The target was the putative Se/S carrier protein-like domain-containing protein from Bacillota.

Target sequence: MHIHMSIILVLSSVTYALKSQELLKKNNIYASLTRSPAVKAVKGCGYGLLIPASQEMRAIQILQNAGVNIIGIIS

Starting nanobody, numbered sequentially along the chain: EVQLVESGGGLVQPGRSLTLSCAASGFTIGIRSMGWYRQAPGKQRELVAAILRDEPDEADSVKGRFTISRDNAKNSIYLQMNSLRPEDTALYYCAALHYDGGITFYWGQGTQVTVSS

Computed backbone of the complex, before any changes:
Amino acid sequence: MHIHMSIILVLSSVTYALKSQELLKKNNIYASLTRSPAVKAVKGCGYGLLIPASQEMRAIQILQNAGVNIIGIIS
Amino acid sequence: EVQLVESGGGLVQPGRSLTLSCAASGFTIGIRSMGWYRQAPGKQRELVAAILRDEPDEADSVKGRFTISRDNAKNSIYLQMNSLRPEDTALYYCAALHYDGGITFYWGQGTQVTVSS
Repeated sequence: MHIHMSIILVLSSVTYALKSQELLKKNNIYASLTRSPAVKAVKGCGYGLLIPASQEMRAIQILQNAGVNIIGIIS
Repeated sequence: EVQLVESGGGLVQPGRSLTLSCAASGFTIGIRSMGWYRQAPGKQRELVAAILRDEPDEADSVKGRFTISRDNAKNSIYLQMNSLRPEDTALYYCAALHYDGGITFYWGQGTQVTVSS
């Protein structure tokens, strides 16, 4: 059953997370910010972007093309 | 050695259909993100369709006409292209996300699709 599977892209700071959220929004990918325990386990000061799993490939390409370093993925 | 090999391209008339195939070797595609990109002359490479697990996502420009699918038994993904238009003319690439200390895209060599009268 996959009724809106989500993934979390982990970024190194809130500044990068906010910039990434805005870049994704411009490309019609709507990400929610999160600091769940799993995100903190990757990097204590990191922030997560929660996105639909089906948009993983597109989101990663957009962020990498903009020079944003994704330090982890949580599924 | 990781390889993605596309096939199924060709010259077709508008309104016809093609099925593109991408066979992976050197890794098991599993539930990993896979996708189809295309690049027309003078244009940037654009995502056409992606699939993660069993969740497909087709670009708005092809939604309803193109369908991505995955066949784990054949270690392959497919792109069913219906109602082809001249603007679909492009080099079509298979892509896979790879996670090994970072995030890497693996790319195939591409297969040409030409839609013309």

All structures and binding effects described here were predicted by computation, not measured.

The first round made the mutation Ser33Lys in the binder's CDR1, where serine hydrogen-bonded to target Glu56 and rested against target Met57. The variant ranked lower than the starting sequence and could not be placed reliably on the target. Although lysine could in principle pair with glutamate, it was probably too long for this spot.

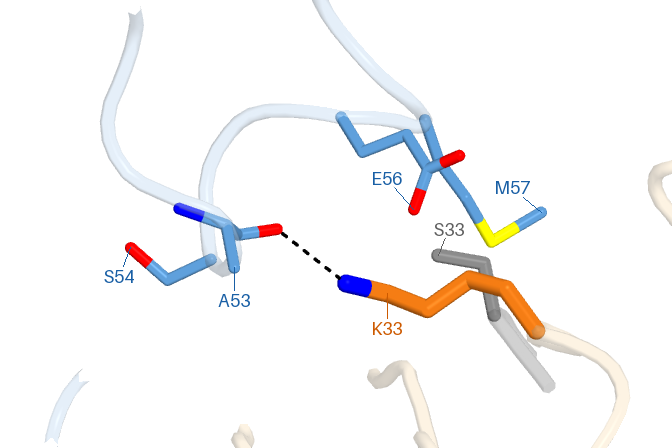
Ser33Lys, with the old side chain in gray, the new one in orange, and target Ala53, Ser54, Glu56 and Met57 in blue. In every panel, a dashed line is a polar contact in that particular model; the text goes by what most predictions agree on, which may be fewer bonds.

Gly35Ile, also in CDR1, replaced a glycine that only grazed target Met57. It was predicted to impair binding severely. No dependable binding geometry emerged, which suggested that the absence of a side chain had left room the interface needed.

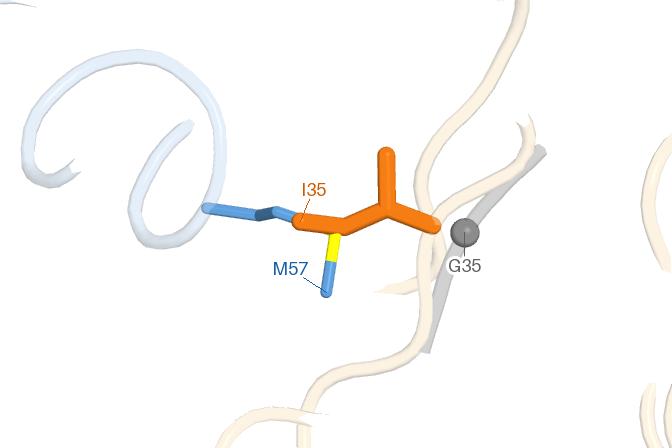
Gly35Ile overlaid on the parent's pose, beside target Met57.

In CDR2, Arg53Gln changed a residue in marginal contact with target Ser75. The ranking was essentially unchanged, and the starting design remained the parent sequence. Glutamine brushed target Met1, His2 and Ile3, binder Leu52 took over from Asp57 against target Ser54, and binder Phe105 lost contact with target Gln61. The arginine's charge appeared to matter little.

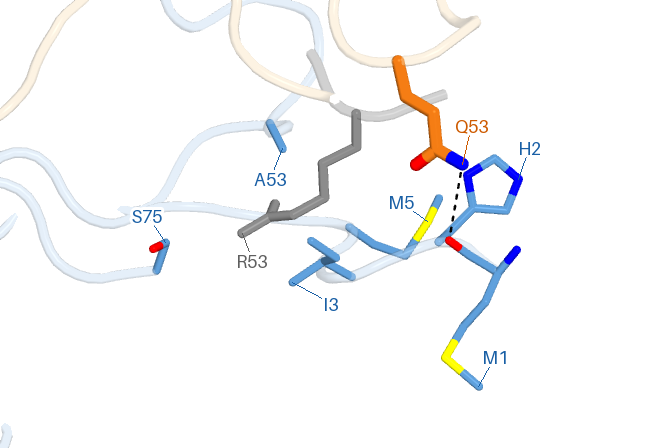
Arg53Gln with target Met1, His2, Ile3, Met5, Ala53 and Ser75.

Ser33Met returned to the serine that touched target Glu56 and Met57. This variant ranked far lower, and its position on the target was uncertain. Since both a charged and a neutral long side chain had fared poorly, the position probably needed serine's small size, its hydroxyl, or both.

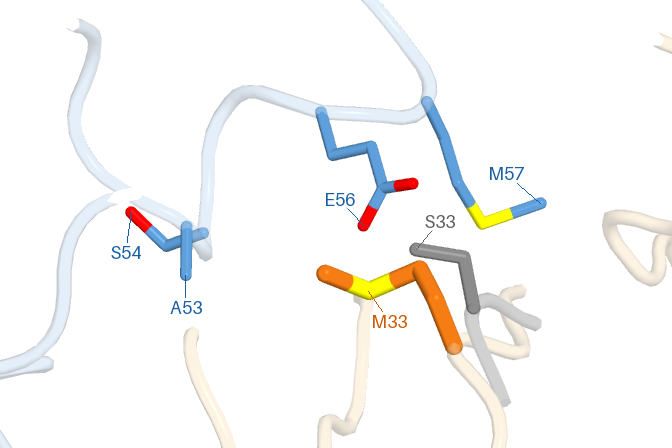
Ser33Met with target Ala53, Ser54, Glu56 and Met57.

The next round introduced Glu58Tyr in CDR2, where the glutamate had no consistent contact with the target. The variant was predicted to bind much more tightly and became the parent sequence. The backbone of binder Tyr58 formed a hydrogen bond to target Arg58, while binder Glu55 settled against target Ser54 and binder Ala95 against target Met57. Because the new bond came from the main chain, tyrosine may have acted indirectly, by holding this stretch of CDR2 in a favorable position.

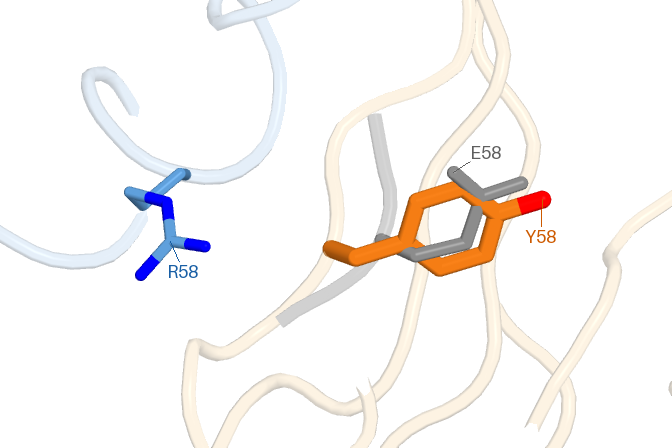
Glu58Tyr beside target Arg58.

Ala59Trp enlarged the neighboring CDR2 residue, which had lightly touched target Arg58. It ranked far below the parent sequence. Tryptophan did lie against that arginine, but the backbone hydrogen bonds from binder Tyr58 to target Arg58 and from binder Ile103 to target Gln64 disappeared. Accommodating the ring probably shifted the binder.

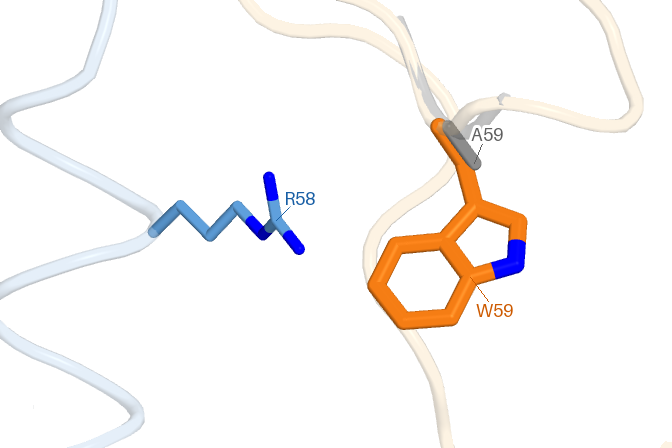
Ala59Trp beside target Arg58.

Tyr58Gln replaced the tyrosine whose backbone bonded to target Arg58. Predicted binding was much weaker. Glutamine made no lasting target contact, and binder Ser33 and Ala95 both came away from target Met57. As neither glutamate nor its neutral counterpart supported the backbone bond, the earlier gain seemed to depend on tyrosine itself more than on removing a negative charge.

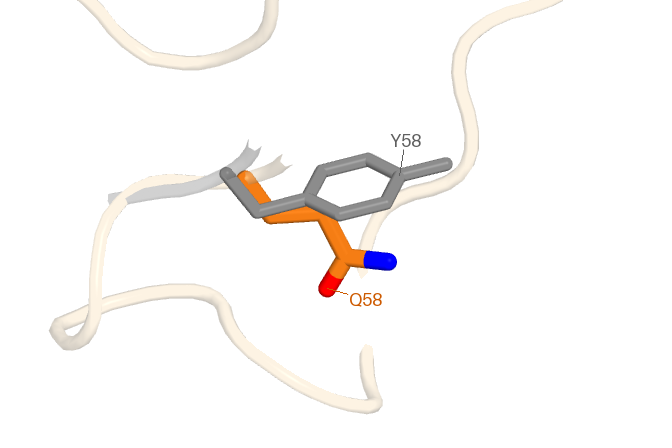
Tyr58Gln, with the parent overlaid on the variant's pose and no target residue near enough to draw.

Gly35Leu in CDR1 and Ala50Tyr in CDR2 were made together. The glycine had just reached target Met57, and the alanine sat against it. The pair was predicted to impair binding greatly, and no reliable complex was obtained. Crowding around the methionine was a plausible cause, in keeping with Gly35Ile, but the two mutations' effects could not be separated.

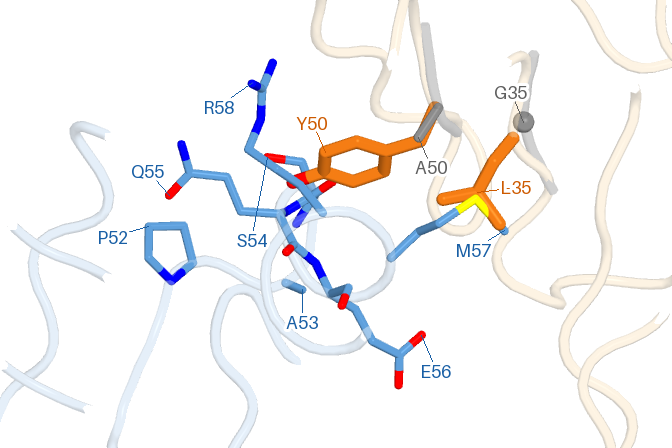
Gly35Leu and Ala50Tyr overlaid on the parent's pose, with target residues Pro52 through Arg58.

In CDR3, Phe105Val altered a residue that lay across Met57, Ile60 and Gln61 of the target helix. The variant ranked far lower and had no well-defined placement. Valine was still hydrophobic, but was probably too short to cover the surface that the ring had spanned.

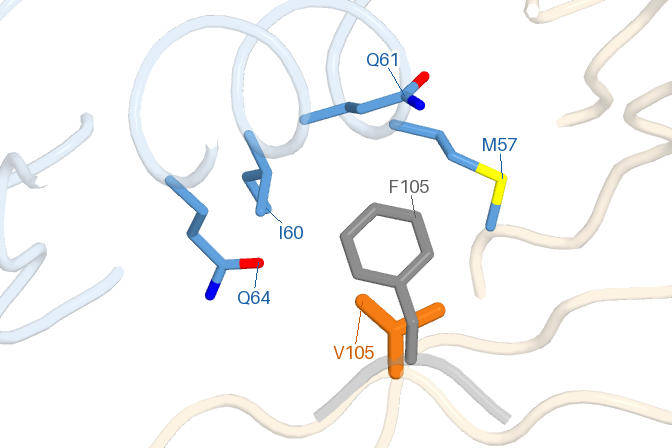
Phe105Val with target Met57, Ile60, Gln61 and Gln64.

Leu97Tyr changed a CDR3 leucine nestled among target Glu56, Met57 and Ile60. The result was predicted to bind much more weakly. Tyrosine hydrogen-bonded to target Glu56 and touched Glu56, Ile60 and Ile73, while binder Tyr99 gained contact with target Ile71 and hydrogen bonds to the backbone of Ile71 and Gly72. However, target Met57 lost its packing with binder positions 33, 95 and 97, and the backbone bond from binder Tyr58 was gone. The larger ring apparently drew the interface toward the target's strand at the expense of more valuable helix contacts.

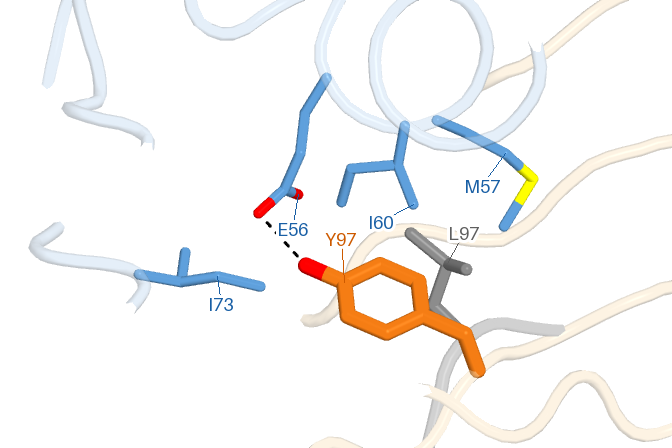
Leu97Tyr with target Glu56, Met57, Ile60 and Ile73.

Pro56Thr exchanged a CDR2 proline that skimmed target Ser54. It left predicted binding about the same and was not kept. Threonine touched the serine just as lightly, and binder Glu55 gained a hydrogen bond to the backbone of target Met5. The loop did not seem to need proline's rigidity.

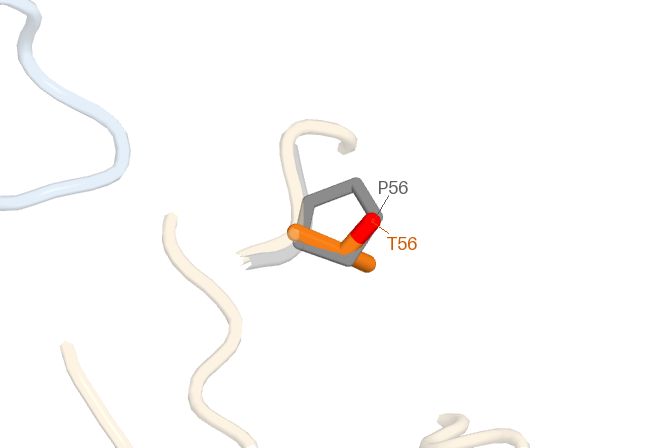
Pro56Thr, with no target residue close enough to show.

Thr28Ile concerned a CDR1 residue with no persistent target contact. The variant ranked level with the parent sequence, which was retained. Isoleucine also stayed clear of the target, the likely reason for the neutral result, although binder Glu55 picked up a contact with target His2.

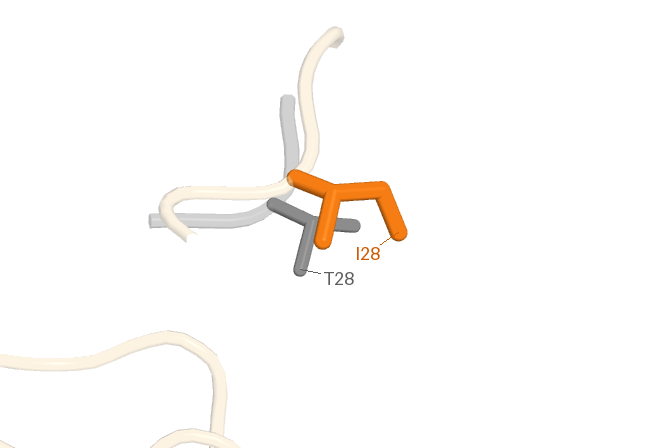
Thr28Ile, with no target residue within drawing range.

Pro56Gln and Asp57Glu were combined in CDR2. The proline had faintly touched target Ser54, while the aspartate leaned on Ser54 and formed a salt bridge with target Arg58. Together the mutations were predicted to impair binding. Binder Gln56 stayed peripheral, and Glu57 contacted target Ser54 and Gln55, hydrogen-bonding to the latter. Both the salt bridge and the backbone bond from binder Tyr58 were lost. The longer acid may have redirected the loop away from the arginine, though neither mutation was tested alone.

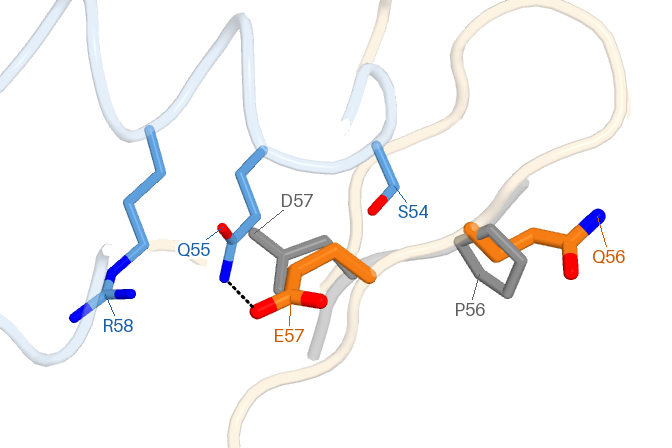
Pro56Gln and Asp57Glu with target Ser54, Gln55 and Arg58.

Phe105Trp revisited the CDR3 ring covering target Met57, Ile60 and Gln61. It ranked higher and was carried forward with Tyr58 as the new parent sequence. Tryptophan kept those contacts and added a hydrogen bond to target Gln64, which no longer bonded to the backbone of binder Ile103. Binder Tyr99 gained target Ile60, while binder Ala95 and Leu97 lost target Met57 and Glu56, respectively. A broader ring with its own hydrogen-bond donor probably suited this partly polar helix face.

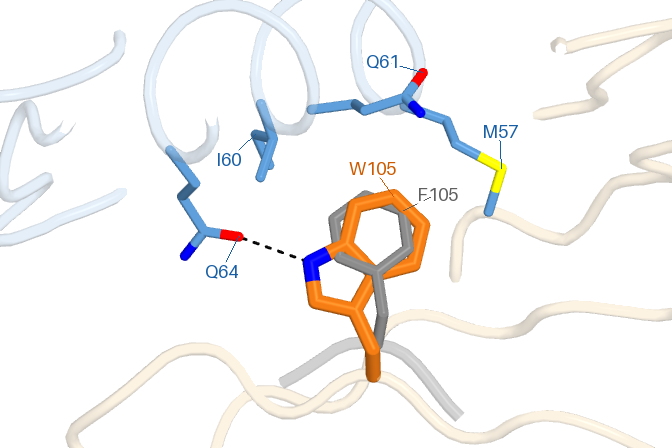
Phe105Trp with target Met57, Ile60, Gln61 and Gln64.

Glu55Tyr replaced the CDR2 glutamate lying against target Ser54. Predicted binding hardly moved, so the parent sequence stood. Tyrosine contacted target Met5 as well as Ser54, but binder Asp57 lost a contact with target Gln55, and binder Tyr99 one with target Ile60. These gains and losses may have offset one another.

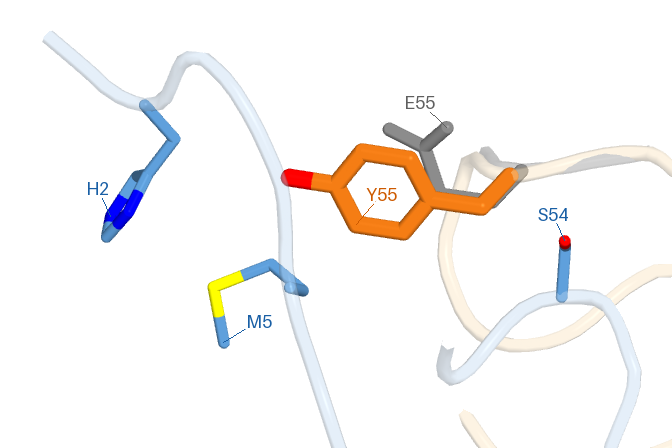
Glu55Tyr with target His2, Met5 and Ser54.

Ala59Trp was then made in the parent sequence containing Trp105, where the alanine still only grazed target Arg58. The variant ranked lower. This time the new tryptophan found no stable target contact, although binder Leu47 reached target Met57. The backbone bond from binder Tyr58 to target Arg58 vanished again, supporting the inference that bulk at position 59 disturbed its neighbor.

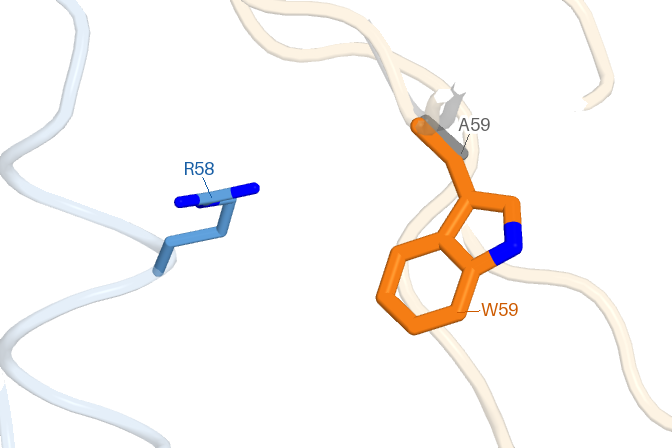
Ala59Trp shown with target Arg58.

Trp105Ser changed the residue that covered target Met57, Ile60 and Gln61 and hydrogen-bonded to Gln64. Binding was predicted to be far weaker, and the arrangement of the complex became unclear. Together with the valine result, this pointed to a need for a large aromatic surface, which a small hydrogen-bonding group could not replace.

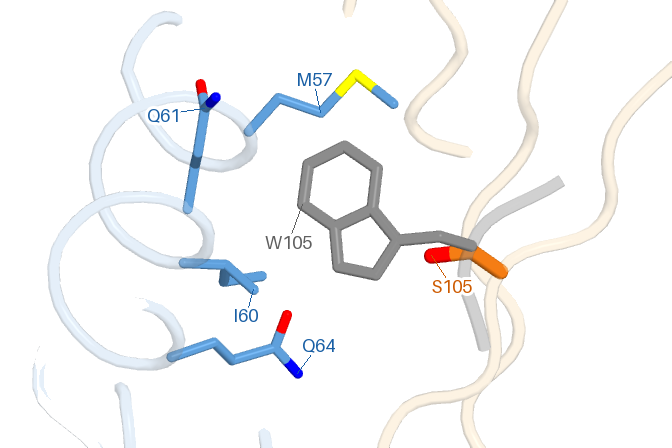
Trp105Ser with target Met57, Ile60, Gln61 and Gln64.

Another round paired Gly35Leu with Tyr99Phe. The glycine lay at the fringe of target Met57, and the CDR3 tyrosine touched target Glu56, Ile60 and Ile73, with a hydrogen bond to Glu56. The double mutant ranked far lower and yielded no trustworthy binding geometry. Every variant with a larger residue at position 35 had behaved this way, making leucine the likelier cause, but the cost of removing the tyrosine hydroxyl remained unknown.

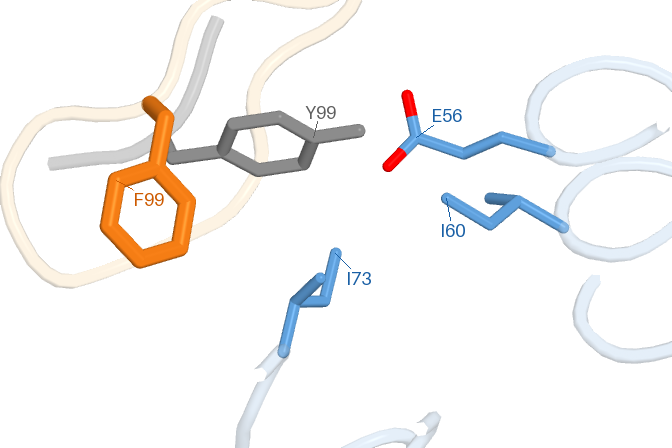
Tyr99Phe overlaid on the parent's pose, with target Glu56, Ile60 and Ile73.

Glu55Ala in CDR2 was paired with Gly102Arg in CDR3. The glutamate had rested on target Ser54, and the glycine had no regular target contact. The combination was predicted to improve binding, and both mutations were kept. Alanine still touched Ser54, while arginine found no consistent partner. Binder Tyr99 gained contact with target Gly72 but gave up target Ile60 and its hydrogen bond to target Glu56. These contacts did not explain the improvement, and neither mutation could be credited alone.

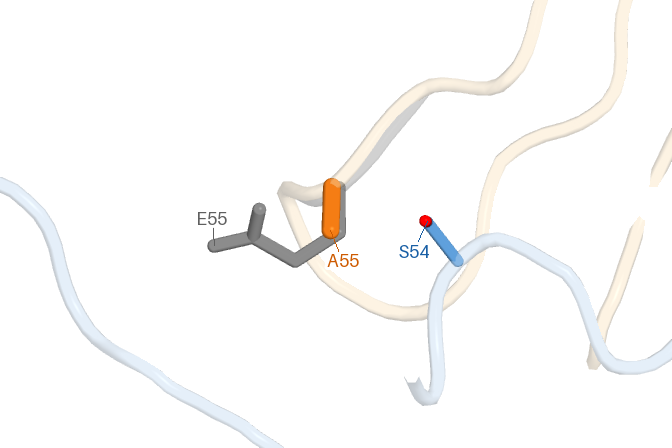
Glu55Ala beside target Ser54.

The best design overall carried Glu55Ala, Glu58Tyr, Gly102Arg and Phe105Trp. It ranked far higher than the starting sequence, and its interface was predicted with confidence.

Final sequence: EVQLVESGGGLVQPGRSLTLSCAASGFTIGIRSMGWYRQAPGKQRELVAAILRDAPDYADSVKGRFTISRDNAKNSIYLQMNSLRPEDTALYYCAALHYDGRITWYWGQGTQVTVSS

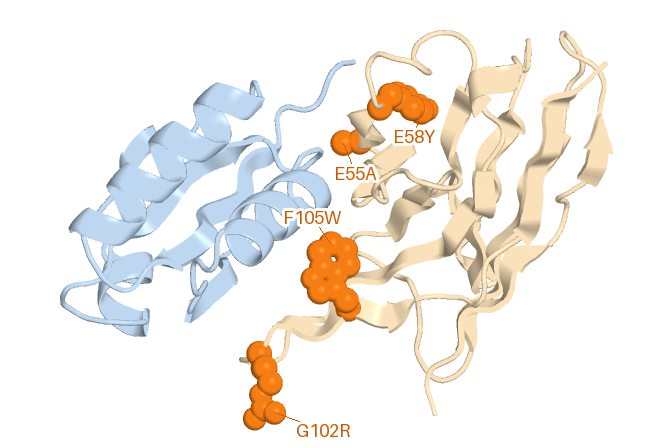
The whole final complex, with the target in pale blue, the binder in pale orange, and side chains that differ from the start as orange spheres.

Taken together, the predictions favored a binder that fitted closely around Met57 and Ile60 on the target helix. Binder position 105 needed a large aromatic residue, with tryptophan, which also bonded to target Gln64, ahead of phenylalanine. Leucine suited position 97 much better than tyrosine, and the small binder residues Ser33, Gly35 and Ala50 appeared to leave room for target Met57, although Ala50 was never changed alone. In CDR2, the predictions favored engaging target Arg58 through the backbone of Tyr58 and, less certainly, a salt bridge from Asp57.

The modelled interface also included binder Tyr37 against target Met57 and Gln61, Leu47 against target Arg58, Leu52 against target Ala53 and Glu56, Tyr99 against target Gly72 and Ile73, and Ile103 against target Ile60, Ile70 and Ile73. None of these aromatic or aliphatic residues was varied on its own. Binder positions 28, 53, 55 and 56 tolerated the single mutations tried, and Ala55 with Arg102 was favored as a pair. The predictions argued against long or bulky side chains at binder positions 33, 35 and 59, small ones at 105, and extra contacts gained at the cost of those to target Met57 and Arg58 together.